Client: The target is a PAS domain-containing protein from Alphaproteobacteria: MSLKRSFRAELELSQSVIDSLPEAVAVFSPAGRLVVSNNAYAALWGSDPSTMLGEMFLSEASRDWQDQCTPSPVWDDLRDFATRRHDRAEWTVDLTLLDGRGLRCRVTPLAGGATLCAFSVQGAALPADDAAQAVRAH

The starting binder is this nanobody: QVQLVEYGGGSVQAGGYLRLSCVASGSTSSISTMGWYRQAPGKERELVASISYSGRAFYADSVKGRFTISRDNAKNTVYLQMNSLKPEDTAVYYCAARPIGSSEYGYWGQGTQVTVSS

This is the structural model for those sequences.
């Protein structure tokens, strides 16, 4: 009976898939404990939870994210959302990192009350001249 | 896609009390913060009180200690208990709601008149 080997192989494959994604991913339990993160997360935020001693909670992680962005009410909204038992629908917000890059944050309720936070670095807006030329073709 | 309707406005004498309510309908799961603004004739609209989904309240200095905001998420309703009313509280009171993730209040009620006579 190789259930232990099969289970480990499935977990490793699942983590490998998540680590292949360009989105930075963090999943928090209903209690707010970080239970999943990927390589893009570590690259974006500058810390790797897999190398930390002890646990990381959404309250601490979101303050670290908040400190790297321009001011926004989104962080209080996220902390409140993660504890909601009702009125849990997916939402997105566009943020600005202190280094000027655009960042899209997608917050998704998962089964059992878990919360997915996914982050995508956005490209710069097209220059107005280039956008106008592209639109004015007749 | 959120509609807000205010109730409970009216006329009272100074020192009196009123209780306003605001019922939200439509896409109410998209709401984060709800609050009350007021506008007196010839003045700019001002925040009176606000309350987060989890119940954290903020009050303008002019009403702190006299007004209490509360929220019933199951009924999508926010309340403003106004005690020790003064003539300077006379205004149109507006219910407002801020969508989750937004920096601005995006939904507004039609307003309800509150008149406090001396």
């Amino acid at each position: 009976m190789s259930l232990k080997r099969s289970f480990r192989a499935e977990l490793e494959l699942s983590q490998s898939v998540i680590d292949s994604l360009p989105e930075a991913v963090a999943v928090f339990s209903p209690a707010g404990r970080l239970v999943v993160s990927n390589n893009a997360y570590a690259a974006l935020w500058g810390s790797d939870p897999s190398t930390m001693l002890g646990e990381m909670f959404l309250s601490e992680a979101s303050r670290d994210w908040q400190d790297q962005c321009t001011p926004s009410p989104v962080w209080d909204d996220l902390r409140d959302f993660a504890t909601r038992r009702h009125d849990r629908a997916e939402w997105t917000v566009d943020l600005t990192l202190l280094d000027g890059r655009g960042l899209r944050c997608r917050v998704t309720p998962l089964a059992g009350g878990a919360t997915l936070c996914a982050f995508s670095v956005q490209g710069a807006a097209l220059p107005a001249d280039d956008a106008a030329q592209a639109v004015r073709a007749h | 896609q959120v509609q807000l309707v205010e109730y409970g406005g009216g006329s009272v004498q100074a020192g009196g009390y009123l209780r306003l309510s605001c019922v939200a309908s439509g896409s109410t799961s998209s709401i984060s913060t709800m609050g009350w603004y007021r506008q007196a004739p010839g003045k700019e609209r001002e925040l009176v009180a606000s309350i987060s989904y989890s119940g954290r309240a903020f009050y303008a200095d002019s009403v702190k200690g006299r007004f209490t905001i509360s929220r019933d998420n199951a009924k999508n309703t926010v309340y403003l208990q106004m005690n020790s009313l003064k003539p300077e509280d006379t205004a149109v009171y507006y219910c407002a709601a801020r969508p989750i993730g937004s920096s601005e209040y995006g939904y507004w009620g039609q307003g309800t008149q509150v008149t406090v006579s001396s």

Where do they meet?

Consultant: The site spans a target helix bearing P73, D77, D80 and F81, loop residues R84 and D87, and strand residue W91. Numbering is sequential along each chain, not by an antibody scheme. Every structure and outcome here is a computed prediction, not a laboratory measurement.

In the binder's CDR3 loop, I100 rests against target D77, F81 and W91, while R98 and G101 make polar contacts with D77. CDR1 and CDR2 reach target D77, D80, R84 and D87. Each design is compared with the parent, the best so far.

Client: What happens with I to R at position 31, R to E at 98 and S to G at 102?

Consultant: The design scores far below the parent. It has no reliable placement, so its new contacts are unknown. Binder R98 forms a salt bridge with target D77, which glutamate would probably repel. Arginine at 31 may also sit badly beside the positive target R84.

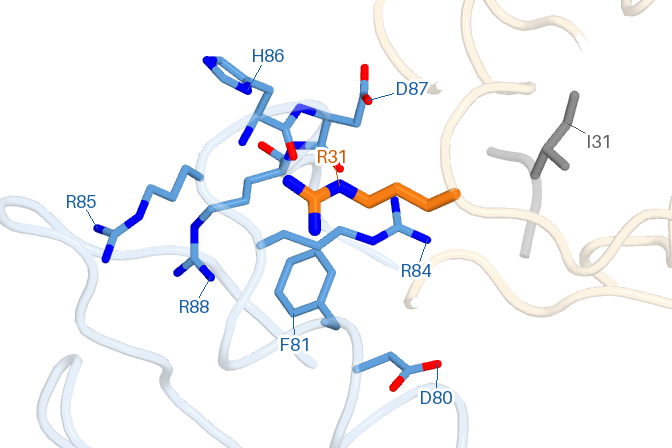
I to R at position 31 is overlaid on the parent's pose near target R84 and D87, with the old side chain gray, the new orange and target residues blue. Each close-up shows one of several predicted models, with close polar atoms joined by dashes; only those that persist from model to model count as bonds in the text.

Client: And S to A at position 29, R to W at 98, G to E at 101 and S to T at 103?

Consultant: These are predicted to be highly damaging, and no dependable complex emerges. Tryptophan cannot replace the salt bridge to target D77. Binder G101 hydrogen-bonds to that same aspartate through its backbone, so glutamate there may add repulsion.

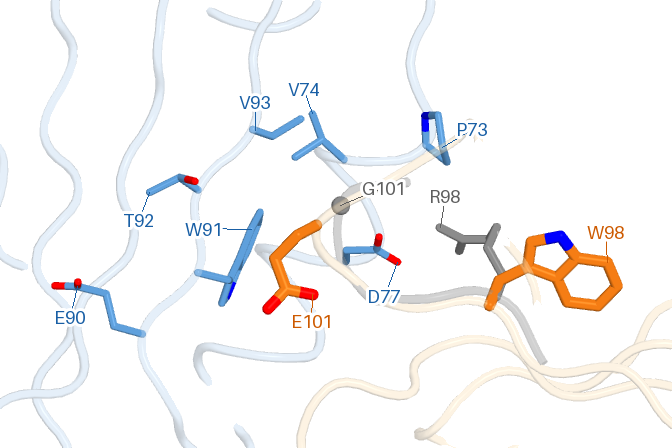
R to W at position 98 and G to E at 101 are overlaid near target P73, D77 and W91.

Client: What about R to K at position 56, I to D at 100 and G to F at 101?

Consultant: They are predicted to weaken binding greatly, leaving the pose uncertain. Lysine keeps the charge that pairs with target D80, but aspartate brings an acid toward target D77, F81 and W91. Phenylalanine may also be too bulky for the glycine's place.

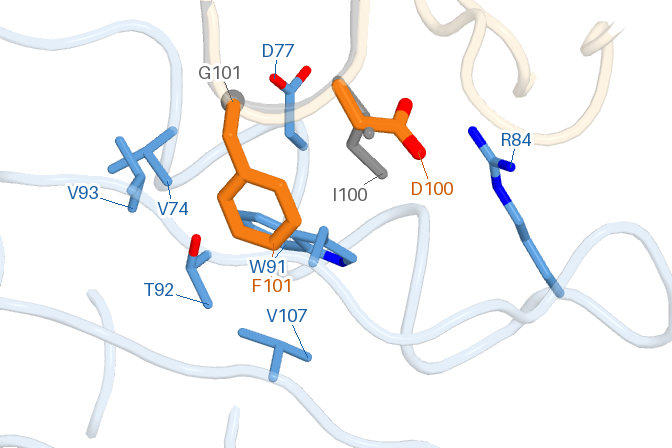
G to F at position 101 and I to D at 100 are overlaid near target D77 and W91.

Client: How about I to Q at position 31, S to N at 52 and I to K at 100?

Consultant: That design is far inferior by the score and cannot be placed with confidence. Binder I31 bonds to target R84 through its backbone, and S52 only grazes target D80. The likelier problem is a charge replacing I100 against the target's aromatic rings.

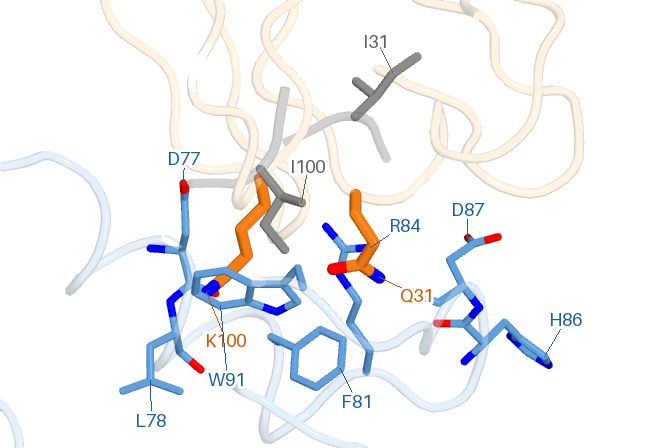
I to K at position 100 and I to Q at 31 are overlaid near target F81, R84 and W91.

Client: What of S to P at position 32, S to N at 102 and G to N at 106?

Consultant: They are predicted to impair binding severely, with no trustworthy pose. Proline removes the serine that hydrogen-bonds to target D77 and may distort CDR1. The other positions have little or no target contact in the parent.

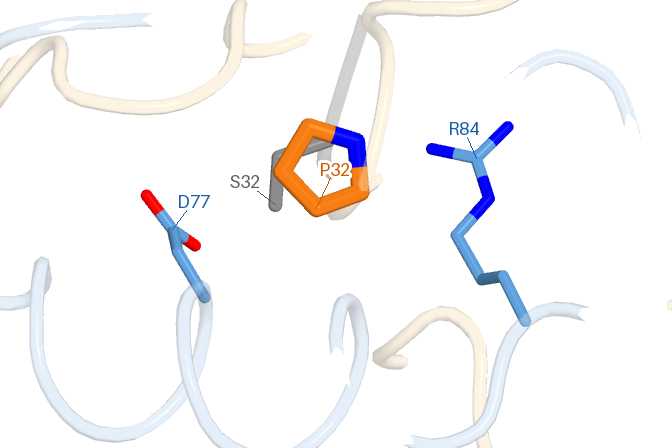
S to P at position 32 is shown with target D77 and R84.

Client: And I to L at position 100, S to L at 102 and G to N at 106?

Consultant: These are predicted to improve binding, and the design becomes the parent. Binder L100 keeps the packing against target D77, F81 and W91 and adds R84, perhaps because its different branching fits better. L102 remains peripheral, and N106 brushes the target's C-terminal tail.

Binder Y37, L47 and R98 also gain tail contacts, while S103 loses its packing against target P73. No single swap can take the credit.

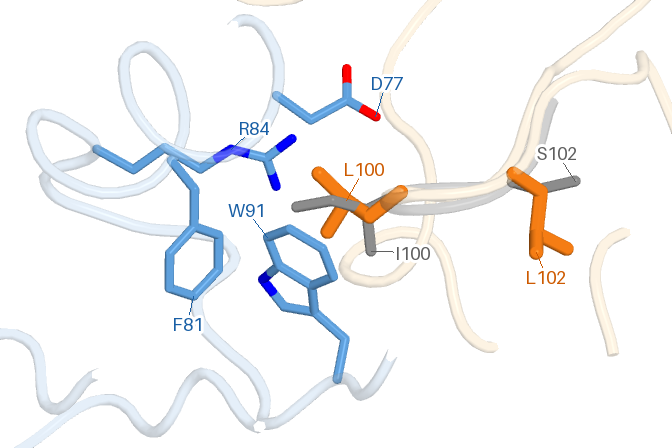
I to L at position 100 and S to L at 102 appear near target F81, R84 and W91, with the old binder overlaid on the new pose.

Client: What about S to L at position 29, S to V at 32 and Y to F at 105?

Consultant: The design scores far below its new parent and lacks a convincing pose. Binder S29 lies against target D87, where leucine may crowd, and valine cannot keep the side-chain hydrogen bond to target D77. Phenylalanine could in principle preserve Y105's backbone bond and packing with the tail.

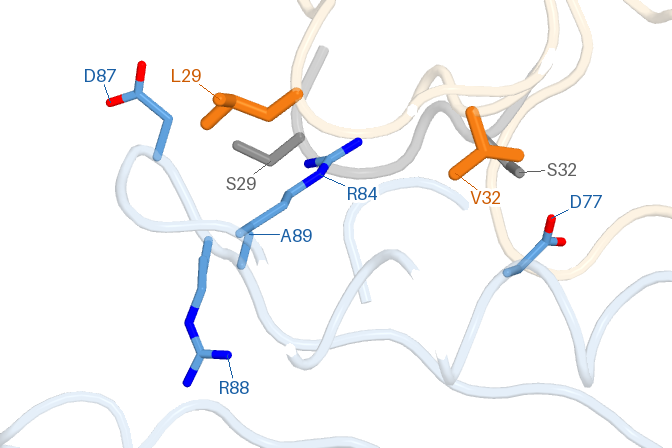
S to L at position 29 and S to V at 32 are shown with target D77, R84 and D87.

Client: And S to T at position 29, L to M at 100, L to R at 102 and Y to L at 105?

Consultant: Together they are predicted to be very damaging. The parent's contacts with target D87, the aromatic patch and the tail could all be disturbed, but without a reliable complex the cause stays unclear.

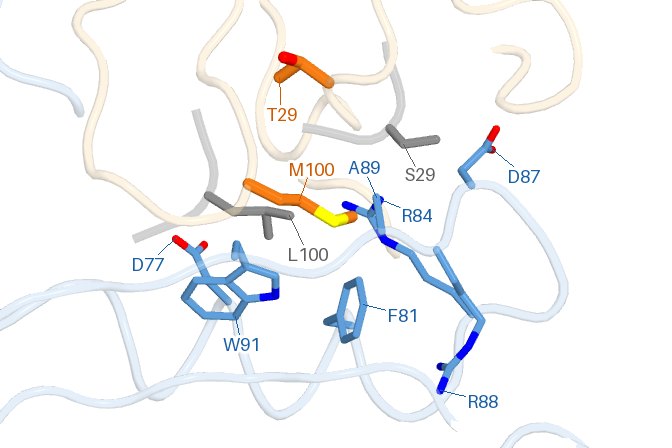
L to M at position 100 and S to T at 29 are overlaid near target F81, D87 and W91.

Client: What comes of S to I at position 29, R to N at 56 and P to Y at 99?

Consultant: The design is far inferior by the score. Binder I29 packs against target D87 and A89 but loses the backbone hydrogen bond to R84. N56 gives up the salt bridge to target D80, and Y99, like the proline, scarcely meets D77. Several tail contacts also go, and new backbone bonds from binder Y53 and S54 to target D80 apparently do not compensate.

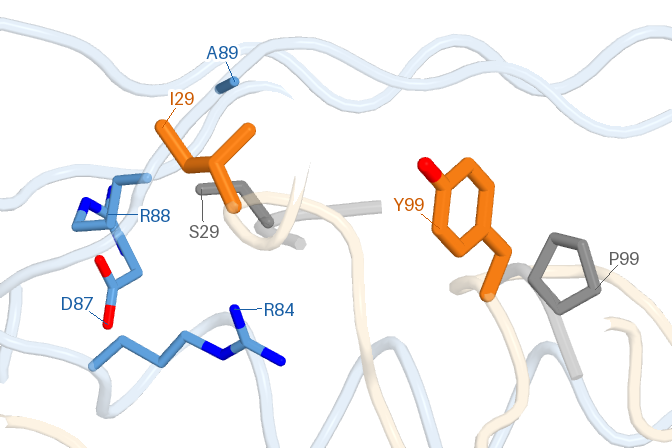
S to I at position 29 and P to Y at 99 are shown with target R84, D87 and A89.

Client: How about S to F at position 50 and F to W at 58?

Consultant: The pair is predicted to weaken binding sharply, and placement becomes unreliable. In the parent, F58 leans on target H138 and S50 just reaches it. Enlarging both may overcrowd this face of the binder.

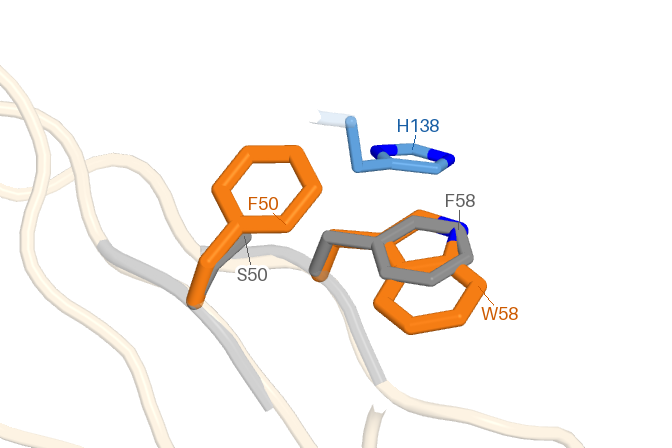
S to F at position 50 and F to W at 58 are overlaid near target H138.

Client: And S to A at position 32 with S to T at 52?

Consultant: This pair is predicted to be advantageous and is carried forward. A32 loses the hydrogen bond to target D77, while T52 still only grazes target D80. Binder Y53 gains a hydrogen bond to the backbone of target H86, and the S54 backbone gains one to D80.

The binder's R56 salt bridge and the Y37 and L47 tail contacts disappear, so they seem dispensable. These small swaps may let CDR2 settle better, though their effects cannot be separated.

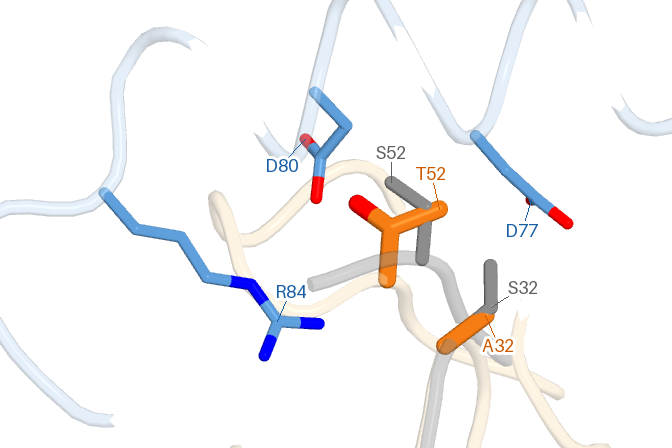
S to A at position 32 and S to T at 52 are shown with target D77, D80 and R84.

Client: What about F to Y at position 58, L to I at 102, S to A at 103 and Y to W at 105?

Consultant: The design scores above the parent and replaces it. A103 packs against target P73, which the serine hardly reaches, and I102 adds a faint contact with target V93. A methyl group suits proline's nonpolar ring, which may contribute. Positions 58 and 105 have no lasting target contact just before or after these swaps.

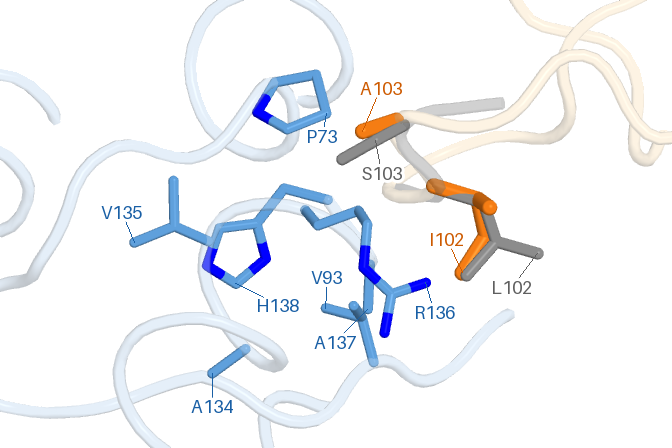
S to A at position 103 and L to I at 102 are shown with target P73, V93 and the tail.

Client: And S to A at position 29 with G to W at 101?

Consultant: They are predicted to impair binding heavily, with no credible pose. Binder G101 brings its backbone up to target D77, probably leaving little room for tryptophan. Losing the serine hydroxyl near target D87 may matter too.

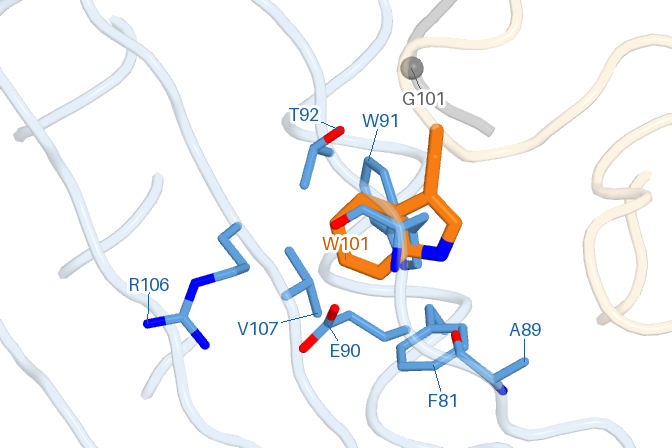
G to W at position 101 is overlaid near target F81 and W91.

Client: What of S to R at position 29, A to N at 32 and Y to G at 53?

Consultant: That design scores far below the parent. R29 retains the serine's contacts, and N32 hydrogen-bonds to target D77 and D80. However, G53 trades the tyrosine's contacts with target R84, H86 and D87 for a backbone bond to D80.

The binder shifts, picking up target D76 while L100 leaves target F81. The added polar bonds seem a poor exchange for the lost packing.

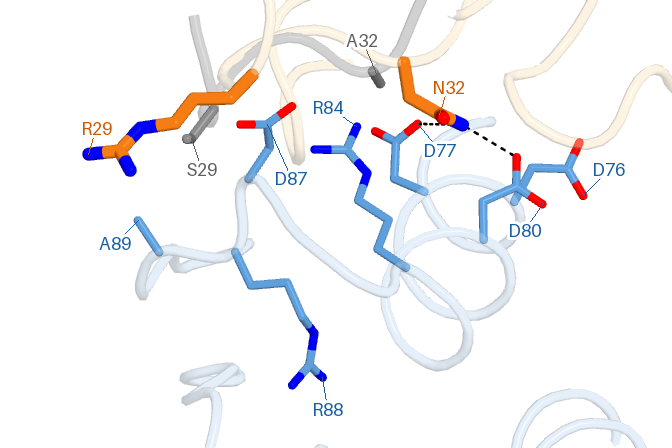
S to R at position 29 and A to N at 32 are shown with target D77, D80, R84 and D87.

Client: How about S to A at position 29 and L to K at 100?

Consultant: The pair is predicted to be severely damaging, and the pose is unresolved. As with the earlier lysine, a charge probably suits target F81 and W91 poorly, although neither design tests it alone.

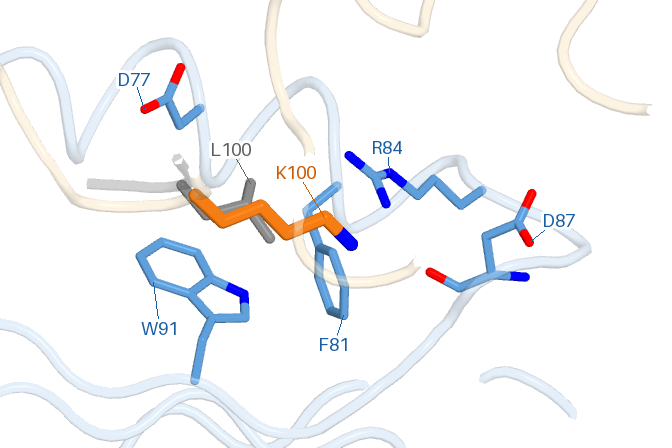
L to K at position 100 is overlaid near target D77, F81 and W91.

Client: And A to E at position 32, G to E at 101, I to Q at 102 and A to T at 103?

Consultant: This design is far inferior by the score, with no dependable placement. Binder positions 32 and 101 both lie near target D77, so the glutamates plausibly meet repulsion. The other swaps add polarity beside target P73.

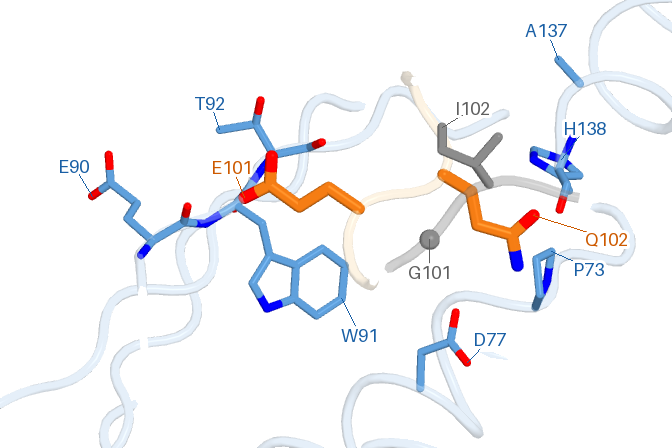
G to E at position 101 and I to Q at 102 are overlaid near target P73, D77 and W91.

Client: What about L to F at position 100 and A to D at 103?

Consultant: They are predicted to weaken binding. Both new residues keep their predecessors' packing partners, and CDR2 gains contacts with target D80 and F81. But binder S29 and I31 lose their backbone bonds to target R84, and S29 leaves D87. The larger ring may nudge CDR1 away, though the aspartate could contribute.

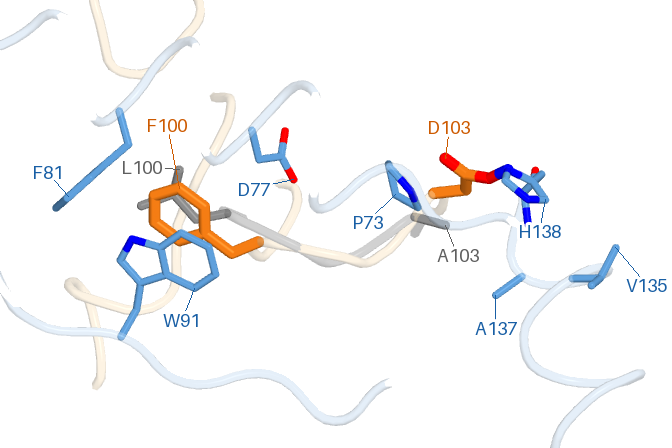
L to F at position 100 and A to D at 103 are shown with target P73, D77, F81 and W91.

Client: Which design is best overall?

Consultant: The one carrying A32, T52, Y58, L100, I102, A103, W105 and N106. It scores far above the start and has a confidently predicted interface: QVQLVEYGGGSVQAGGYLRLSCVASGSTSSIATMGWYRQAPGKERELVASITYSGRAYYADSVKGRFTISRDNAKNTVYLQMNSLKPEDTAVYYCAARPLGIAEWNYWGQGTQVTVSS

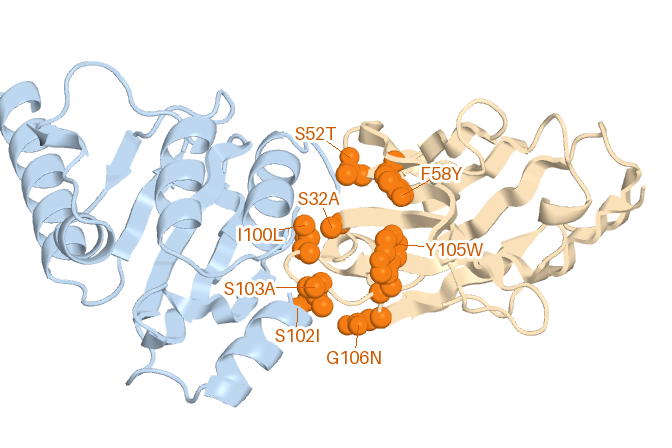
The whole final complex shows the target in pale blue and the binder in pale orange, with side chains that differ from the start as orange spheres.

Client: So what does this target want from a binder?

Consultant: The predictions favor a medium-sized aliphatic residue, such as leucine, at binder position 100 against target F81 and W91. They favor a positive R98 and a compact G101 to engage target D77, and a small nonpolar A103 against P73. Binder Y53 supplies a ring and hydrogen bonds to the target's R84, H86 and D87 loop, S54 bonds to target D80, and the backbones of S29 and I31 hold target R84. Position 32 fares best when small.

They disfavor acids near target D77, charge at binder position 100, bulk at 101 and removal of the Y53 ring. Every design replacing S29 also scores far lower. Because the swaps come in groups, each of these preferences remains an inference.